A phenylalanine on one helix of the target, a YciI family protein from Actinophytocola sp., lies at the heart of the site, with strands, loops and charged side chains around it. The binder is a helical miniprotein of 75 residues.

Target sequence: MDFELDTFHLEILTRGEKSAELDPDTVERLFTEHIDYRVKLRADGVMLAAGAVVGAVASRNVETGNPVVGLAFWRVPRERIEELIADDPGVRAGLYRAELVEYVCPKGALRFEEP

Starting binder: SEEREKYRIRLKKLLERLREEVREKGGEDSLAMKLIEELLEKVEEDKDTPDDEEAAISEDDAFKTIRVAKLFILN

Predicted starting complex, target first:
């Protein structure tokens, strides 16, 4: 019955270590570049979904102390995800930090609309 | 400090621009608009906040507000 589980690669985004060093206009430009990059990945079906985490969040990256700001679900193998994350303009600039975990849930509990 | 005031002014100008962009996309009642307006209130409050007091503006809140606004505008 363990075979009635789905597994997803879940990306946890926190504020990056350099985000506090960036002026608001630079932050806004990097958000635009980051979102445009991720929209293309979603349209290609490589990324299943992505969203913002808002409100008071106790979950923080243990190394930086920075809060979780987003989650994303991915369809491709881990090694490919790592490459795509490394090329993300927001990650490259230190605006975001990404961590990958495996998310396991009952089969069919999460369904993603096509692009 | 001069650096705090410079950040505040830049943030204000950005939020005012983002507010208009959200409005143009029909977002008058959106979460993005709510967050922008709440942060603009803190920006105005900090105009008079002494440097030895904690600012009303939180960098975490600014990050999240700009992110949500951009998500709304670019979708």
């Amino acid at each position: 019955m363990d075979f009635e589980l789905d597994t997803f690669h879940l990306e946890i985004l926190t504020r990056g270590e350099k985000s506090a060093e960036l002026d608001p206009d630079t932050v806004e430009r990097l958000f635009t570049e980051h979102i445009d990059y991720r929209v293309k990945l979603r349209a290609d079906g490589v990324m299943l979904a992505a969203g913002a985490v808002v409100g008071a969040v106790a979950s923080r990256n243990v190394e930086t102390g920075n809060p979780v700001v987003g989650l994303a679900f991915w369809r491709v193998p881990r090694e490919r995800i790592e490459e795509l994350i490394a090329d993300d303009p927001g990650v490259r600039a230190g605006l975001y930090r990404a961590e990958l975990v495996e998310y396991v849930c009952p089969k069919g509990a999460l369904r993603f609309e096509e692009p | 400090s001069e650096e705090r005031e410079k950040y505040r002014i830049r943030l204000k100008k950005l939020l005012e621009r983002l507010r208009e962009e959200v409005r143009e996309k029909g977002g008058e009642d959106s979460l993005a608009m709510k967050l922008i307006e709440e942060l603009l209130e803190k920006v105005e409050e900090d105009k008079d906040t002494p440097d030895d007091e904690e600012a009303a503006i939180s960098e975490d809140d600014a990050f999240k507000t700009i992110r949500v606004a951009k998500l709304f505008i670019l979708n």

The binder's first helix crosses the target's Pro24 and the acidic residues beside it. Its third helix runs from the target's Arg15, past that central Phe31, to Ile35. Each mutant carries one swap and is compared with the parent, the leading design at that point. All structures and binding outcomes here are computed estimates, and none has been measured.

## Lengthening Asp60

Glutamate in place of the binder's Asp60 is predicted to be tolerated. On the third helix, aspartate forms salt bridges with the target's Arg15 and Arg60 and rests against its Pro67. The longer glutamate loses those bridges and only grazes Arg15 and Pro67. Its retained negative charge, or small contact shifts elsewhere, may compensate. The parent keeps aspartate.

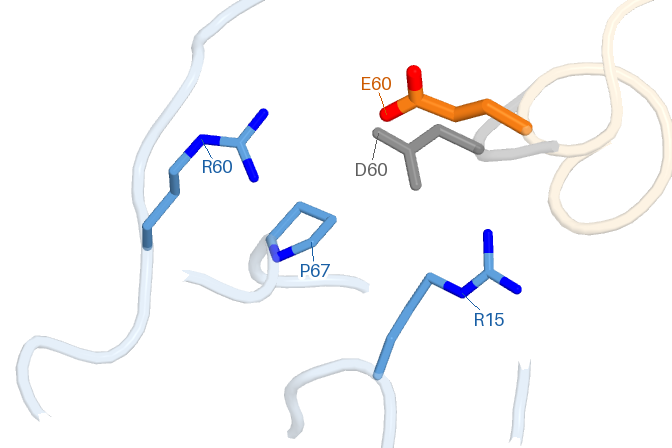
Glutamate in place of Asp60 near the target's Arg15, Arg60 and Pro67, with the old side chain gray, the new one orange and target residues blue. Throughout, dashed lines are the polar contacts of just the one model drawn; a bond that most other predictions lack is treated as absent in the text.

## Another base at position 10

With lysine in place of Arg10, on the binder's first helix, predicted affinity holds steady. Both side chains form a salt bridge with the target's Asp23 and lie against Pro24. A positive charge on a long, flexible arm seems sufficient here. The swap is not carried forward.

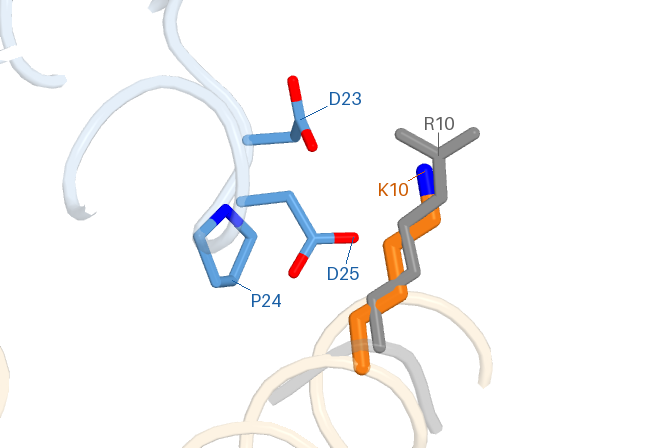
Lysine in place of Arg10, with the target's Asp23, Pro24 and Asp25.

## An isomer of Leu11

Isoleucine in place of the binder's Leu11 is predicted to be severely damaging. Leucine leans on the target's Pro24, whereas the mutant cannot be placed reliably on the target. Isoleucine branches next to the backbone, which may crowd the first helix, but no contacts are available to confirm this. Leucine stays.

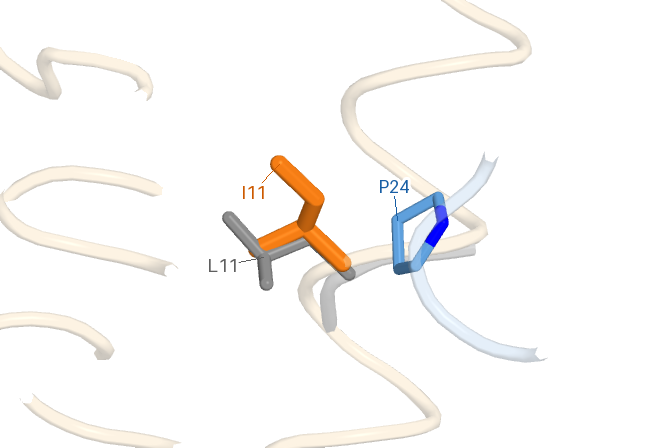
Isoleucine in place of Leu11 beside the target's Pro24, with the mutant laid onto the parent's pose.

## A ring at position 11

Phenylalanine in place of the binder's Leu11 leaves the modelled interaction about as strong as before. The ring makes no consistent contact with the target, and the binder's Leu14 also slips off Pro24, while the third helix gains some contacts and loses others. Leucine's touch on Pro24 thus appears dispensable, and isoleucine's trouble more likely lies in its shape. The parent is unchanged.

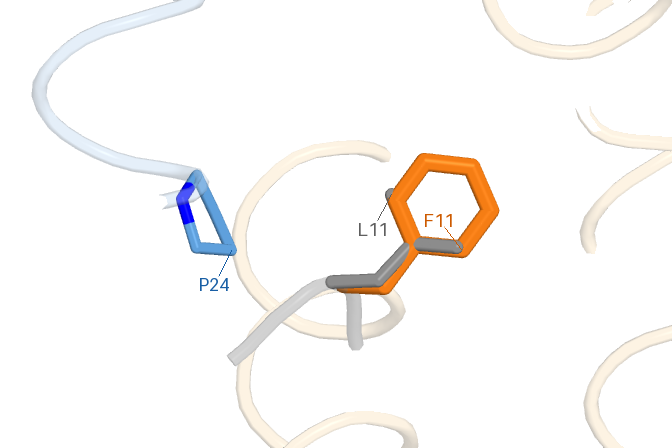
Phenylalanine in place of Leu11, with the target's Pro24.

## A charge at position 18

Predicted affinity falls sharply with arginine in place of the binder's Leu18. This first-helix leucine only brushes the target's Glu28. Although arginine could in principle pair with that acid, the mutant yields no dependable binding arrangement. Leucine may be supporting the binder's own fold, a role that contacts with the target would not reveal. It is retained.

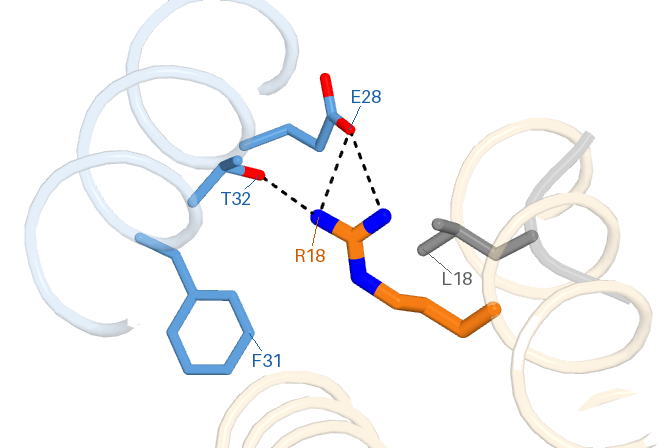
Arginine in place of Leu18, with the target's Glu28, Phe31 and Thr32.

## Enlarging Leu74

The modelled interaction gets weaker with phenylalanine in place of the binder's Leu74. At the end of the third helix, either side chain lies against the target's Thr32 and Ile35, so the larger ring finds no new partner. Farther away, the binder's Phe63 trades the target's Ser19 for Val27. The ring may nudge the helix, though these contacts do not clearly explain the loss. The swap is dropped.

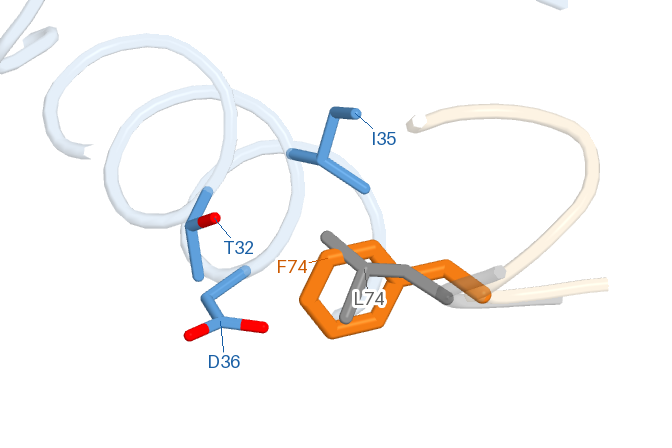
Phenylalanine in place of Leu74, with the target's Thr32, Ile35 and Asp36.

## A nonpolar residue at position 59

Valine in place of the binder's Glu59 is predicted to stabilize the complex. Glutamate, on the third helix, forms a salt bridge with the target's Arg15. Valine gives that up and nestles against both Arg15 and Ala20.

An exposed salt bridge competes with water, and the binder's Asp60 already pairs with this arginine, so nonpolar contact is plausibly worth more here. The gain comes even though the binder's Lys64 loses a hydrogen bond to the backbone of the target's Gly55. This mutant becomes the parent.

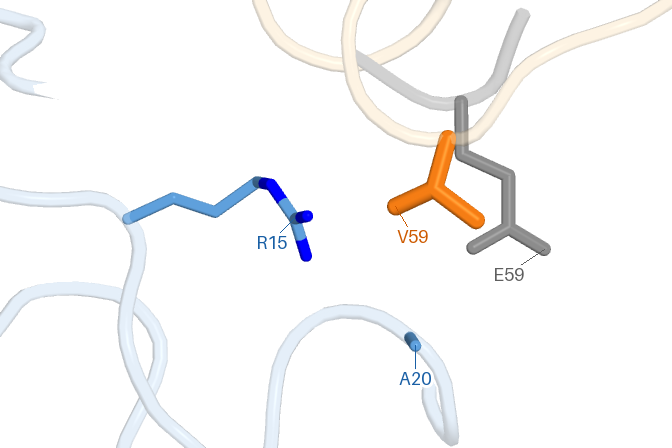
Valine in place of Glu59, with the target's Arg15 and Ala20.

## A neutral residue at position 67

Predicted affinity rises with glutamine in place of the binder's Arg67. From the middle of the third helix, arginine lies against the target's Phe31, Ala52 and Tyr96, and hydrogen bonds to Tyr96 and the backbone of Val69. Glutamine keeps those bonds and the packing against Phe31 and Ala52, while the binder's Leu71 now also meets Ala52.

Arginine has no salt bridge in this largely nonpolar spot, so a neutral amide probably does the same job without the cost of burying a charge. Gln67 joins Val59 in the new parent.

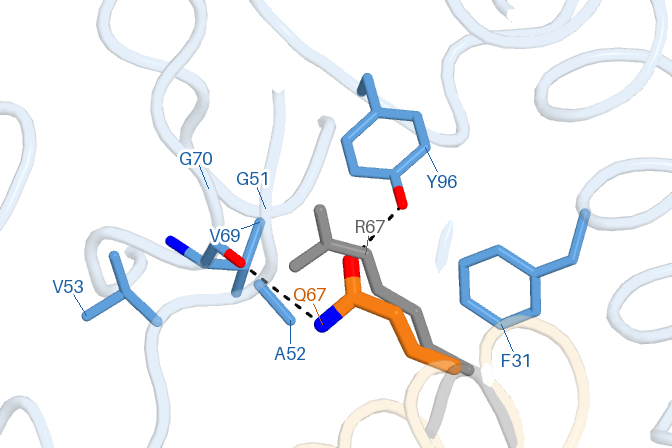
Glutamine in place of Arg67, with target residues including Phe31, Ala52, Val69 and Tyr96.

## A nonpolar residue at position 60

Isoleucine in place of the binder's Asp60 is predicted to destabilize the complex. The salt bridges to the target's Arg15 and Arg60 vanish, as does the contact with its Pro67, leaving only a glancing touch on Arg15. The binder's Val59 loses hold of Arg15 too. Since glutamate is tolerated in the earlier parent without those bridges, negative charge near the arginines may matter more than exact pairing. Aspartate remains.

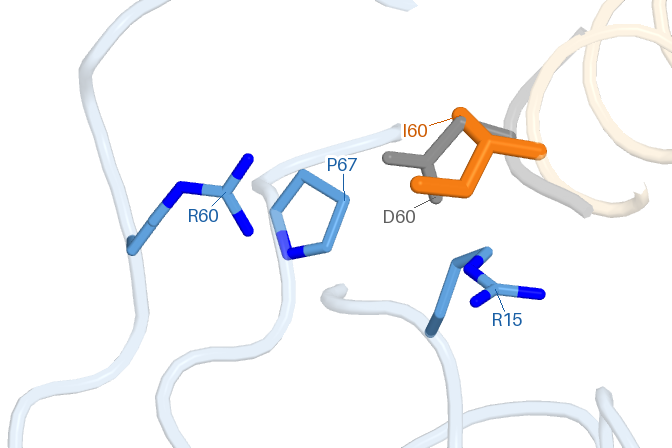
Isoleucine in place of Asp60, with the target's Arg15, Arg60 and Pro67.

## A ring at position 70

With tryptophan in place of the binder's Lys70, the modelled interaction gets much weaker. This third-helix lysine lies along the target's Glu28 and Phe31, forming a salt bridge with Glu28 and a hydrogen bond with Thr32. No trustworthy model of the mutant complex emerges. The rigid, uncharged ring cannot form that salt bridge and is probably too bulky for the space. The parent keeps lysine.

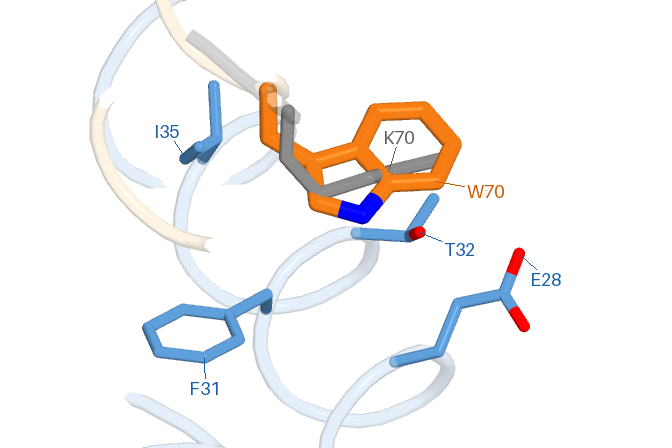
Tryptophan in place of Lys70, with the target's Glu28, Phe31, Thr32 and Ile35.

## Shrinking Tyr7

Asparagine in place of the binder's Tyr7 causes a steep fall in predicted affinity. Tyrosine, early in the first helix, rests against the target's Pro24, which the short, polar asparagine scarcely reaches. The binder's Ile66 also loses contact with the target's Val27. Aromatic rings pair well with proline, so tyrosine may anchor this edge of the interface. It stays in the parent.

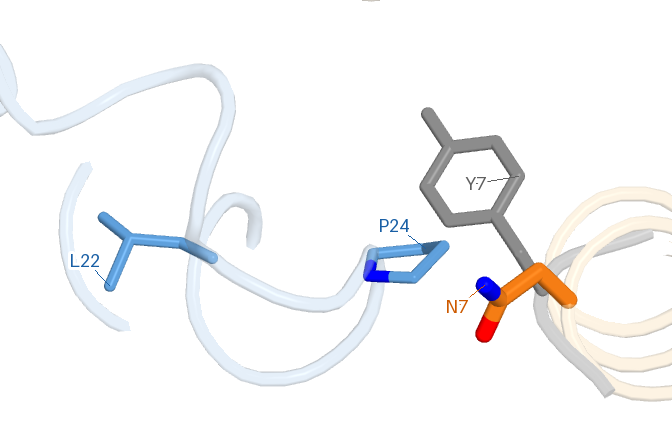
Asparagine in place of Tyr7, with the target's Leu22 and Pro24.

## Removing the charge at position 64

Methionine in place of the binder's Lys64 makes no appreciable difference to predicted affinity. Both side chains reach from the third helix to the target's Val54, and other contacts are unchanged. The contact seems to need only a flexible, nonpolar stem, which both provide. Lysine is kept.

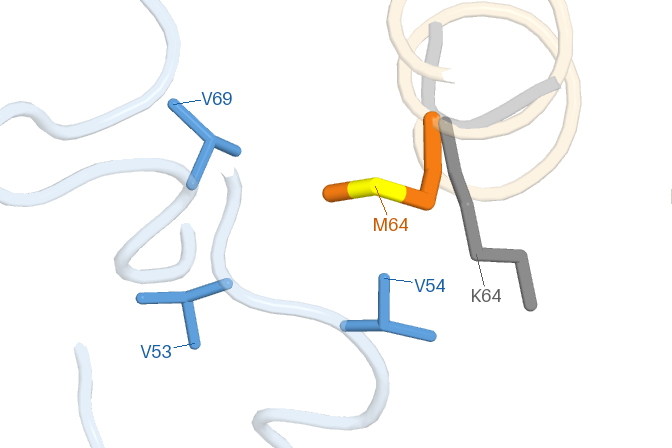
Methionine in place of Lys64, with the target's Val53, Val54 and Val69.

## Another base at position 70

Arginine in place of the binder's Lys70 is predicted to be damaging. It reproduces lysine's packing against the target's Glu28 and Phe31, the salt bridge to Glu28 and the hydrogen bond to Thr32, so the contacts do not explain the loss. Together with tryptophan, it suggests that this spot prefers a slender side chain. The swap is set aside.

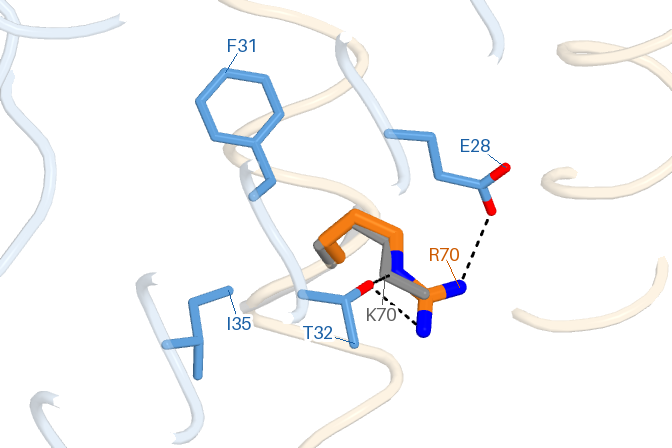
Arginine in place of Lys70, with the target's Glu28, Phe31, Thr32 and Ile35.

## Enlarging Leu71

The modelled complex is about as stable with phenylalanine in place of the binder's Leu71. Leucine, late in the third helix, sits against the target's Ile35 and Ala52, whereas the ring only skims Ile35 and Ala50. This position appears to accept a looser hydrophobic fit, but extra bulk brings no gain. The parent stands.

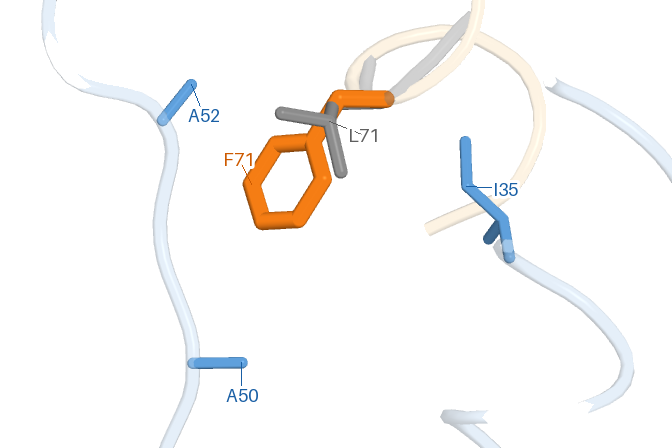
Phenylalanine in place of Leu71, with the target's Ile35, Ala50 and Ala52.

## Enlarging Phe63

Predicted affinity falls with tryptophan in place of the binder's Phe63. This third-helix phenylalanine fills a pocket lined by the target's Arg15, Ser19, Phe31, Val69, Leu95 and Tyr96. Tryptophan keeps all but Ser19, yet the binder's Val59, Asp60 and Gln67 lose contact with the target's Arg15, Pro67 and Ala52, respectively. The larger ring probably props the helix away from the surface. Phenylalanine is retained.

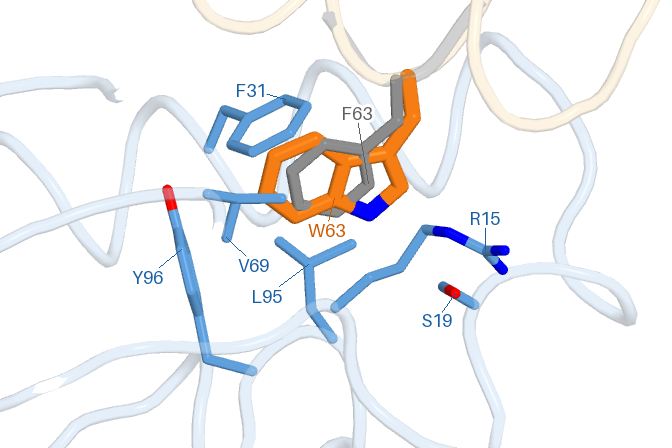
Tryptophan in place of Phe63, with the target's Arg15, Ser19, Phe31, Val69, Leu95 and Tyr96.

## Shrinking Phe63

Leucine in place of the binder's Phe63 is predicted to destabilize the complex. Of the target's pocket, it reaches only Arg15 and Leu95, giving up Ser19, Val69 and the rings of Phe31 and Tyr96. Along the helix, the binder's Lys70 also loses its hydrogen bond to the target's Thr32. With tryptophan apparently too large and leucine too small, the pocket seems matched to phenylalanine, which stays.

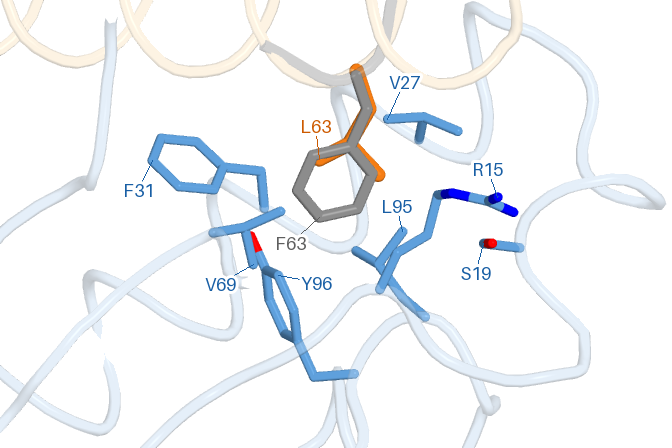
Leucine in place of Phe63, with target residues including Arg15, Phe31, Val69, Leu95 and Tyr96.

## What the predictions favor

The best design overall has valine in place of Glu59 and glutamine in place of Arg67. Its interface is modelled with confidence, and its predicted affinity is far higher than that of the starting binder.

Final binder: SEEREKYRIRLKKLLERLREEVREKGGEDSLAMKLIEELLEKVEEDKDTPDDEEAAISVDDAFKTIQVAKLFILN

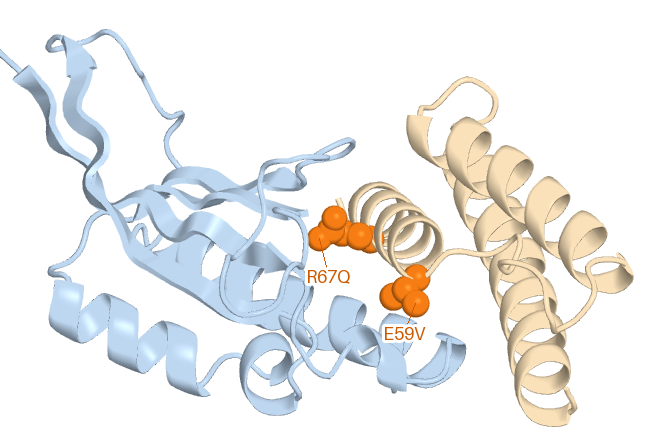
The whole final complex, with the target pale blue, the binder pale orange and the changed side chains, Val59 and Gln67, as orange spheres.

On the binder's third helix, the predictions favor phenylalanine at 63 to fill the pocket beside the target's Phe31, and glutamine at 67 to hydrogen bond with the target's Tyr96 and Val69 backbone. Around the target's Arg15, they favor a small nonpolar residue at binder position 59 and an acid at 60. Lysine at binder position 70 suits the target's Glu28 and Thr32, and leucine at 74 suits its Ile35. On the first helix, tyrosine at 7 covers the target's Pro24. Binder positions 10, 64 and 71 accept the replacements tried, with no predicted gain.

The changes to avoid in the binder are resizing Phe63, adding bulk at 70 or 74, making position 60 nonpolar and shrinking Tyr7 to a small polar residue. Isoleucine at 11 and arginine at 18 are also strongly disfavored, even though the leucines they replace make little contact with the target.